Side-chain changes in a nanobody against a KilA-N domain protein

The target, a KilA-N DNA-binding domain-containing protein from Pseudomonadaceae: MDSAETVMSRVKPIAFAGVETLSFRQLDELNGLGKGSSFKLFKTHLPALKEDSDYFYVSGDAHPQLLAELKKSEQVYLGSVHLVLLSRAGYEKLQQLSKLVPTRKK

The starting binder, a nanobody of 123 residues: QLQLQESGPGLVKPSETLSLTCTVSGGSINFVDYDWGWIRQPPGKGLEWIGHIFGLRRTHYNPSLENRVTISVDTSKNQFSLKLSSVTAADTAVYYCARFLDEEDRPLTLDYRGQGTLVTVSS

In silico complex, binder last:
């Protein structure tokens, strides 16, 4: 994964809750990953992340206009019904956690 | 094999609380890639989503039920539960616990469900 500084300079960040954030579509595309790869990585490390600090959960029911606008601008996937938006701190944590290579076991 | 098994009383009196437990075997509920929750099927009707837990921490409920429903998880017992308060005859249904796949880029997919347990609300 590229540095937060590099990623945020290459895309139009999404303003949410007074901060700049990144979507998982933006991360998948910038890091050359398959569709859904960054969300899976996020879910793997979710217990180590703090909501409203490292990420924001954005319900399509509560924010229908924002979701529609982000789909129109292609900043999120067309099929999304909710979003998780990463803050800079959240992206940096996720990046560090992925270097620790957790073995995801059933 | 992954198995989901519902347990709880099959008969509940009106105004009381319906309480069900889902025991998961053949897999771990700690796996945050999946959301765990409940659906029901009233007699002669289709399946109705009740709610689920995202990442073992954020609950999402059907808006028509949200003021009466609580879903909780007990990872130490590999179980999750449903409580539905103030029941009426309209809450009579077959209740299923379920595992959902959440991929963000699409609606939730029903991945596994239990065999179901009939709960009848009757005086």
């Amino acid at each position: 994964m590229d540095s937060a500084e590099t990623v945020m300079s290459r895309v139009k960040p999404i303003a949410f809750a007074g901060v700049e954030t990144l979507s998982f579509r933006q991360l998948d595309e910038l890091n050359g990953l398959g569709k859904g790869s960054s969300f899976k990585l996020f879910k793997t490390h979710l217990p180590a992340l703090k909501e409203d600090s490292d990420y924001f959960y954005v319900s399509g029911d509560a924010h229908p206009q924002l979701l529609a606008e982000l789909k129109k601008s292609e900043q999120v996937y067309l099929g999304s019904v909710h979003l998780v938006l990463l803050s800079r701190a959240g992206y940096e944590k996720l990046q560090q956690l992925s270097k620790l290579v957790p073995t995801r076991k059933k | 094999q992954l198995q989901l098994q519902e347990s709880g009383p099959g008969l509940v009196k009106p105004s009381e609380t319906l309480s069900l437990t889902c025991t998961v075997s053949g897999g771990s509920i700690n796996f945050v890639d999946y959301d765990w929750g409940w659906i029901r099927q009233p007699p002669g009707k289709g399946l109705e989503w009740i709610g689920h837990i995202f990442g073992l921490r954020r609950t999402h409920y059907n808006p028509s039920l949200e003021n009466r429903v609580t879903i909780s998880v007990d990872t130490s017992k590999n179980q999750f539960s449903l409580k539905l308060s103030s029941v009426t005859a309209a809450d009579t249904a077959v209740y299923y616990c379920a595992r959902f796949l959440d991929e963000e880029d699409r609606p939730l997919t029903l991945d596994y469900r239990g065999q179901g347990t009939l709960v009848t609300v009757s005086s």

The target site combined helical residues (F39, K43, T44, L46), strand residues (Y57, V84) and loops (K35, E51, Y77, S80, V81), offering hydrophobic surface mixed with charges. All three binding loops of the nanobody, CDR1 to CDR3, reached it. Residues are numbered sequentially along each chain, without an antibody scheme. Every structure and binding outcome here was computed, and none was measured.

Each mutant was made from the best design so far, called the parent sequence, and compared with it.

1. D33V/H60K/D105L/P107I gave a binder predicted to be far looser than the parent sequence. In the parent, D33 and D105 formed salt bridges with target R104 and K35, H60 hydrogen-bonded to target Y57, and P107 rested on target V81. The mutant could not be placed reliably. Removing the charge pairs may have hurt, but no change was tested alone.

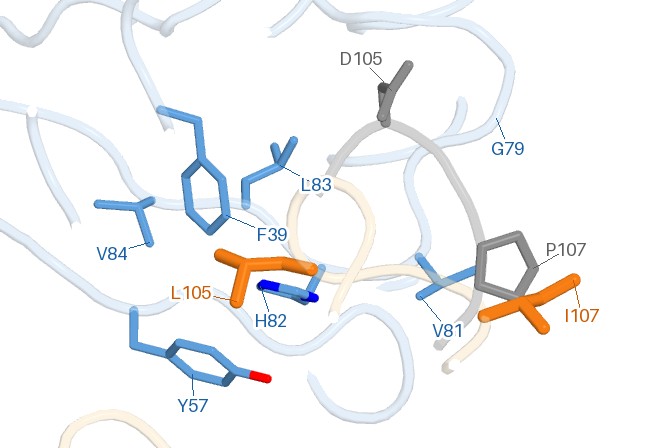
D105L/P107I overlaid on the parent's pose, with old side chains gray, new ones orange, and target residues including F39, V81 and H82 blue. Only one of the repeated predictions is pictured each time, with dashes for its possible hydrogen bonds; a bond that most other predictions lack is treated as absent in the text.

2. The modelled interaction of E104N lost strength against the parent sequence. In CDR3, E104 had lain against target F39 and hydrogen-bonded to target S80 and the V84 backbone. Asparagine is shorter and neutral, so reach or charge may have mattered, though its contacts were uncertain.

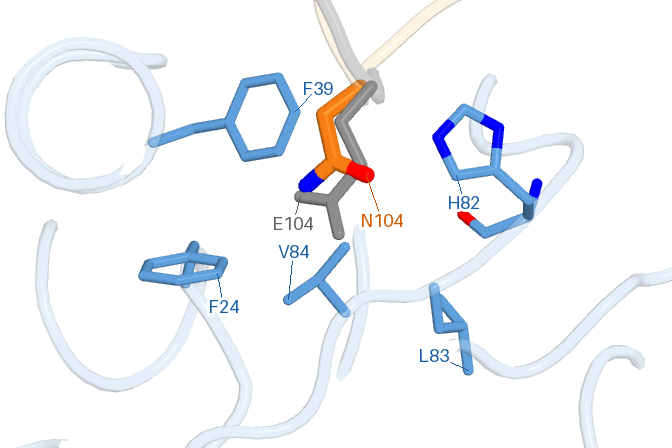
E104N beside target F24, F39 and V84.

3. The affinity of V32Y/D35Y/R58I/E104W was estimated to be far below that of the parent sequence. Binder D35 and R58 had paired with target K43 and E51, while V32 sat against target K43 and T44. No dependable pose emerged. Lost salt bridges and crowding by three new aromatic side chains were both plausible causes.

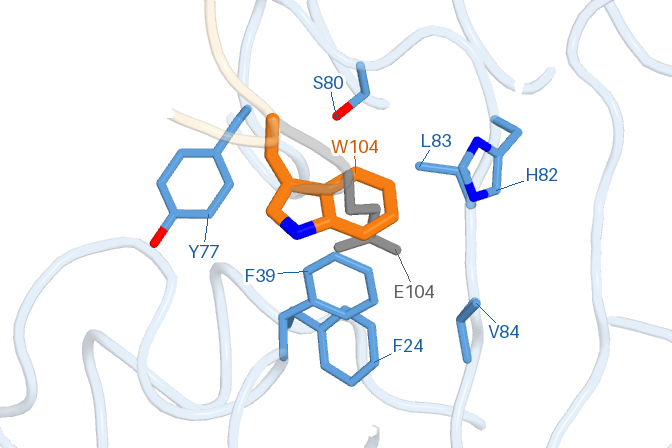
E104W among target F24, F39, Y77 and H82.

4. V32A/E103D/E104R/R106K was predicted to bind much more loosely than the parent sequence. Binder E103 and R106 had only grazed the target, whereas V32 and E104 made packing contacts and hydrogen bonds. Charge reversal at 104 was one suspect, but the mutant's geometry was unresolved and the changes could not be separated.

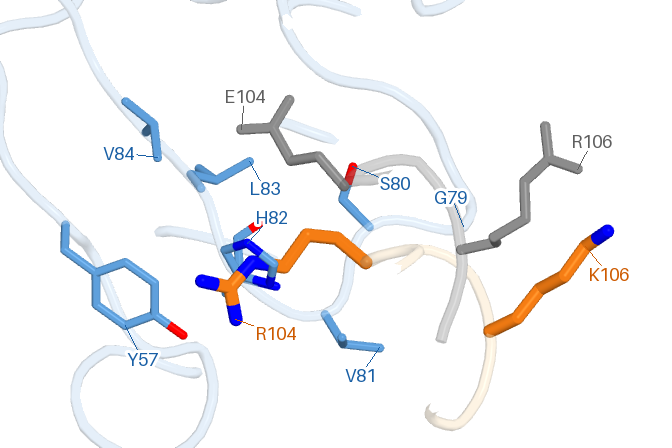
E104R/R106K overlaid on the parent's pose, near target G79, S80 and V84.

5. With F31S/D33E/G55R/D102Y, the computed interaction weakened greatly against the parent sequence. Binder F31 and D33 had engaged target R104, and D102 had paired with target K43 while touching F39. Tyrosine removed that acid, and arginine added bulk where G55 had skimmed target L46. Without a trustworthy pose, either explanation remained tentative.

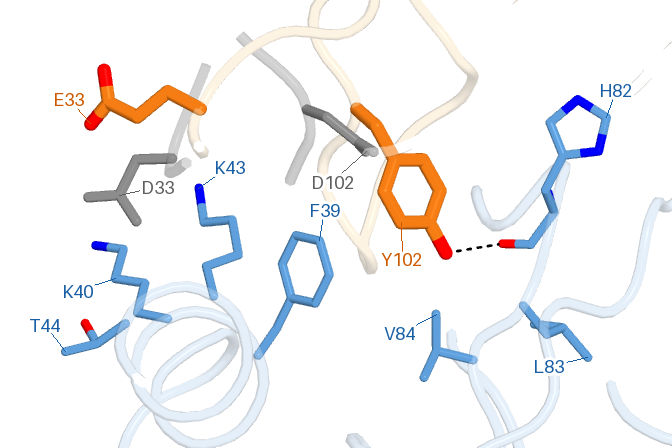
D102Y/D33E near target F39, K40 and K43.

6. E103Y had a lower estimated affinity than the parent sequence. The glutamate, in CDR3, had only brushed target F39, and the tyrosine's position was uncertain. The contacts did not explain the loss.

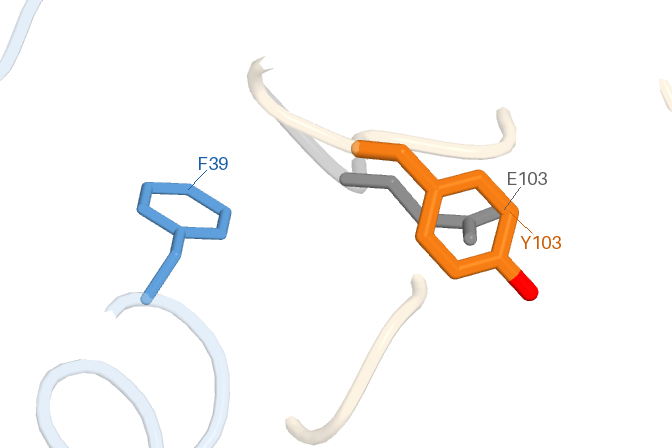
E103Y beside target F39.

7. R106N yielded a binder predicted to be far looser than the parent sequence. This CDR3 arginine had scarcely met target G79 and S80, too little to explain the drop, and the mutant had no reliable placement. R106 may instead have supported the loop's shape.

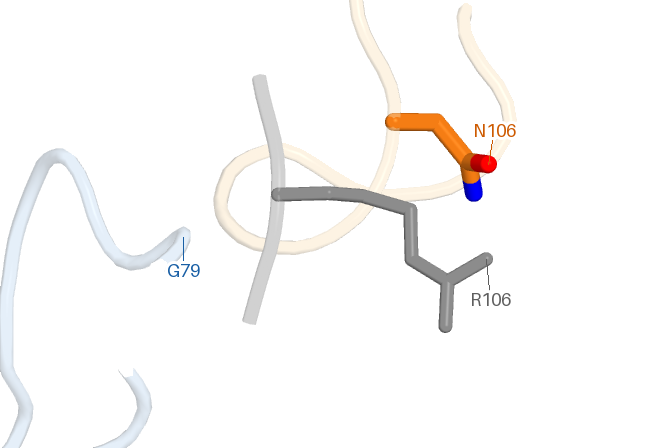
R106N overlaid on the parent's pose, next to target G79.

8. The modelled interaction of L56P/R57G/H60N/E104D gained strength over the parent sequence, and all four changes were carried forward. In CDR2, P56 packed against target L46, where leucine had made no steady contact. G57 gave up arginine's hydrogen bonds to target L46, L49 and Y55, while N60 preserved the bond and packing with target Y57. In CDR3, D104 kept the charge and the contacts with target F39 and S80, but lost the V84 bond. Target K43 also exchanged its contacts with binder V32 for backbone hydrogen bonds with F31 and F54. Proline and glycine may have reshaped CDR2 for a closer fit, although no single change could be credited.

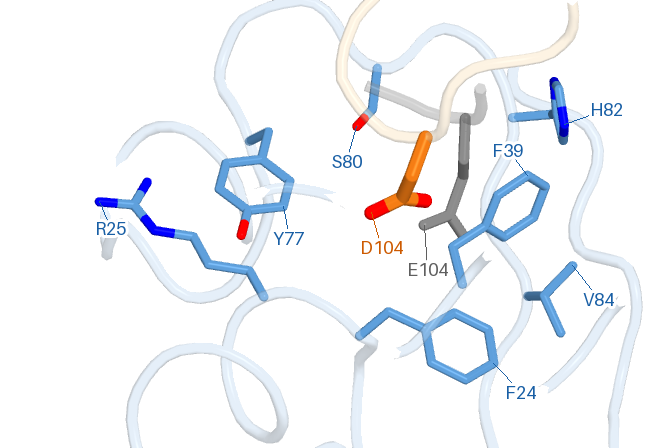
E104D among target F24, F39, S80 and V84.

9. The affinity of F54N was estimated to be much lower than that of the parent sequence. In CDR2, F54 had nestled among target F39, F42, K43, L46, Y57 and V84. The mutant's pose was uncertain, but a small polar amide would probably fill this largely hydrophobic pocket poorly.

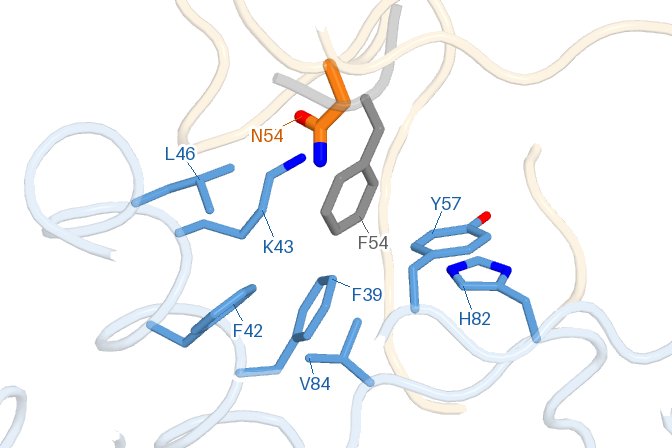
F54N overlaid on the parent's pose, among target F39, F42, L46 and Y57.

10. F54L was predicted to bind far more loosely than the parent sequence. Leucine kept a hydrophobic side chain for the same pocket, yet no convincing complex resulted. Together with F54N, this suggested that the pocket needed phenylalanine's size and flat ring as well as its hydrophobicity.

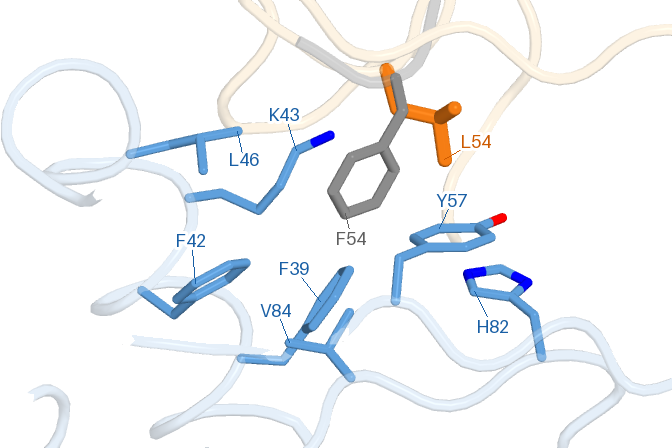
F54L overlaid on the parent's pose, among target F39, F42, L46 and V84.

11. With F54Y/G57E/R106H/P107D, the computed interaction lost much of the parent sequence's strength. Tyrosine added a hydroxyl to the pocket-filling ring, glutamate put an acid where G57 had approached target E51, and aspartate replaced the proline lying on target V81. Burying polar groups or bringing like charges together could have been costly, though no reliable pose showed either.

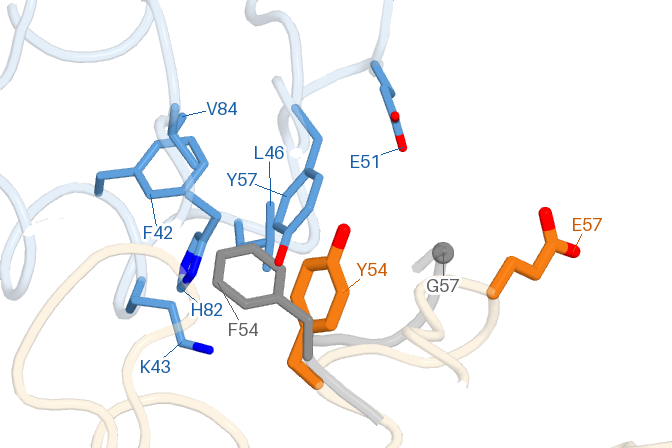
F54Y/G57E overlaid on the parent's pose, near target F42, L46, E51 and Y57.

12. E103Y had a higher estimated affinity than the parent sequence and was kept. Glutamate had grazed target F39, and tyrosine touched F39 and H82 only lightly, so contacts did not explain the gain. The same change had been unfavorable in mutant 6. Its effect apparently depended on the changes from mutant 8, perhaps the neighboring D104.

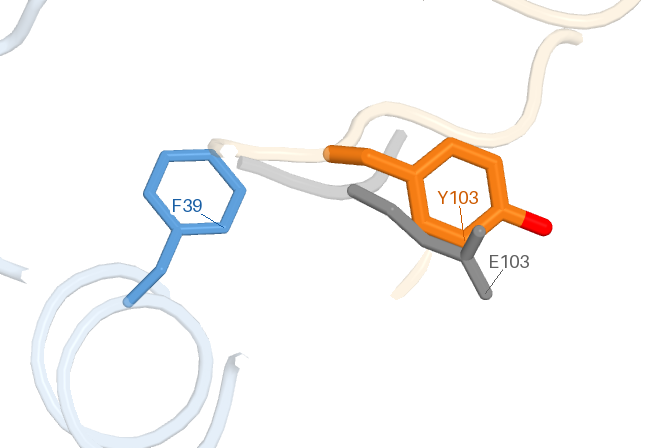
E103Y next to target F39.

13. V32Q/D33Q/R58I/D104K gave a binder predicted to be much looser than the parent sequence. Binder D33 by now paired with target K40, R58 still paired with target E51, and D104 lay against target F24 and F39. The mutant could not be positioned with confidence. Removing both salt bridges and reversing the charge at 104 may all have contributed.

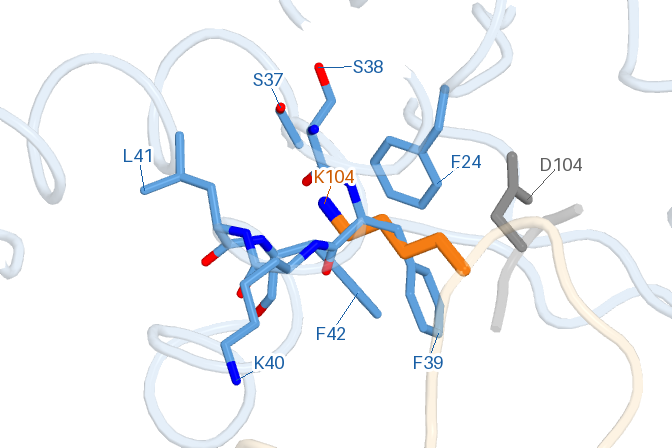
D104K overlaid on the parent's pose, near target F24, F39 and K40.

14. The modelled interaction of F54L/G55D/G57H/D102P weakened sharply against the parent sequence. F54L had already been damaging alone and might have sufficed. The other changes replaced two flexible CDR2 glycines and put proline where D102 had touched target F39. Their effects remained unknown, as did the new contacts.

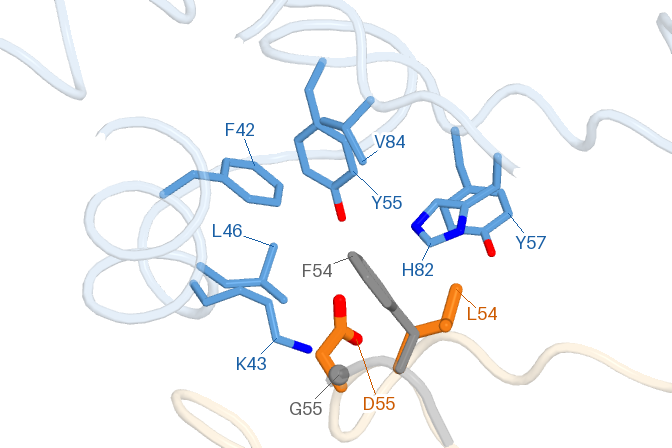
F54L/G55D overlaid on the parent's pose, near target F42, K43, L46 and Y57.

15. The affinity of F31E/V32Y/N60Y/D104I was estimated to be far below that of the parent sequence. Binder V32 had packed against target T44, N60 had hydrogen-bonded to target Y57, and F31 and D104 had made backbone hydrogen bonds. Such bonds can survive a substitution, so bulky tyrosines or the lost acid at 104 seemed likelier causes, but the pose was too uncertain to tell.

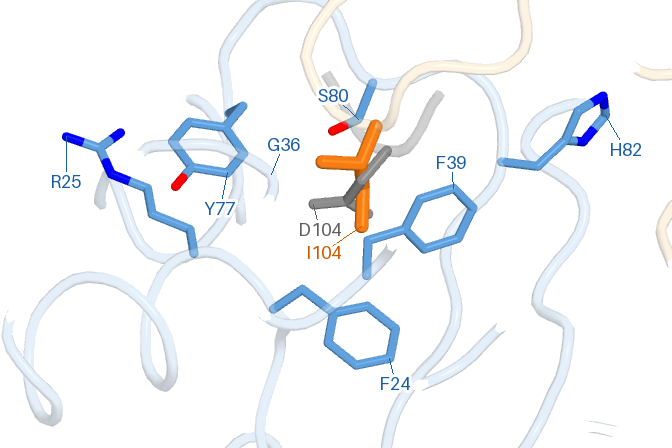
D104I among target F24, R25, F39 and S80.

16. D102S was predicted to bind more tightly than the parent sequence and was carried forward. In the parent, this CDR3 aspartate touched target F39 but no longer made its original salt bridge with target K43. Serine traded that packing for a hydrogen bond to K43, suggesting that a small hydroxyl side chain suited the space beside the lysine.

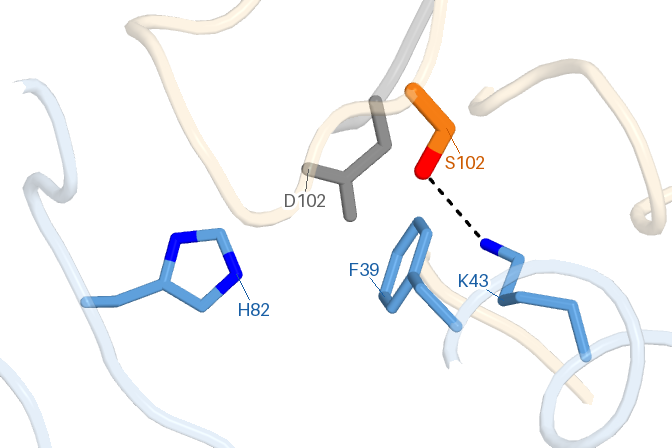
D102S beside target F39, K43 and H82.

17. With S102T, the computed interaction became far weaker than that of the parent sequence. Threonine retained the hydrogen bond to target K43 and added packing against it, so the contacts alone did not explain the loss. Its extra methyl group, branching close to the backbone, may have strained CDR3.

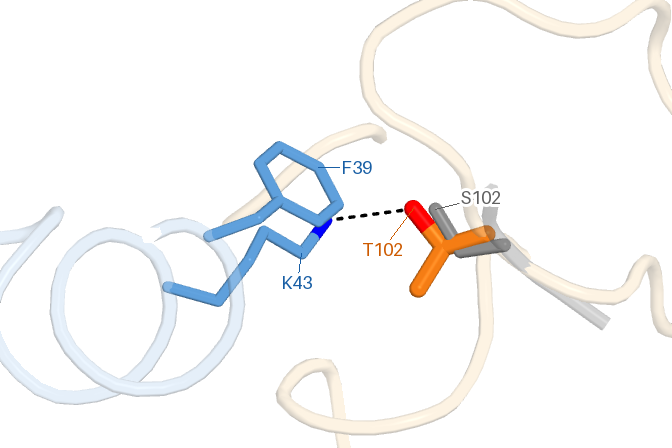
S102T beside target F39 and K43.

The best design was mutant 16, which carried L56P/R57G/H60N/D102S/E103Y/E104D. It had a confidently modelled interface and was predicted to bind far better than the starting nanobody.

Its sequence: QLQLQESGPGLVKPSETLSLTCTVSGGSINFVDYDWGWIRQPPGKGLEWIGHIFGPGRTNYNPSLENRVTISVDTSKNQFSLKLSSVTAADTAVYYCARFLSYDDRPLTLDYRGQGTLVTVSS

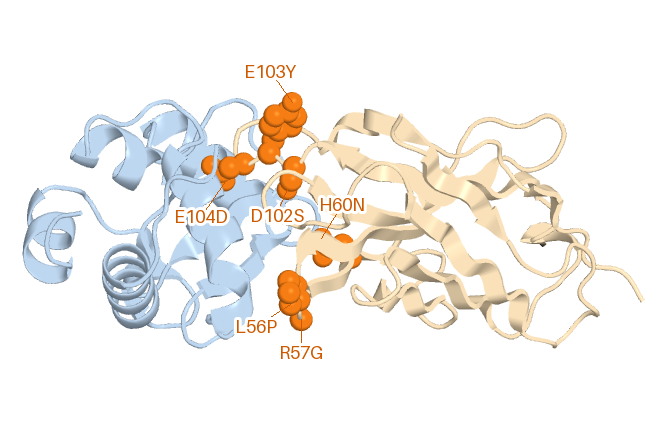
The whole final complex, with the target pale blue, the binder pale orange, and side chains that differ from the start as orange spheres.

For this target, the predictions favored phenylalanine at binder position 54, filling the pocket formed by target F39, F42, K43, L46, Y57 and V84. They also favored polar partners around target K43: an acid at binder 35, a small serine at 102, and backbone hydrogen bonds from 31 and 54. At binder 104, against target F24 and F39, an acid appeared preferable, since every mutant lacking one fared worse.

Around this core, the favored design kept salt bridges from binder D33, R58 and D105 to target K40, E51 and K35. Compact nonpolar V32, P56 and P107 covered target T44, L46 and V81, and polar N60 bonded to target Y57. These positions, like binder G57, were changed only in groups, so their individual requirements were less certain. Binder R106 and Y103 were favored despite little contact, the tyrosine only after the CDR2 and D104 changes.

The predictions argued against smaller side chains at binder 54, threonine at 102, asparagine at 104 or 106, and combinations that stripped away salt bridges.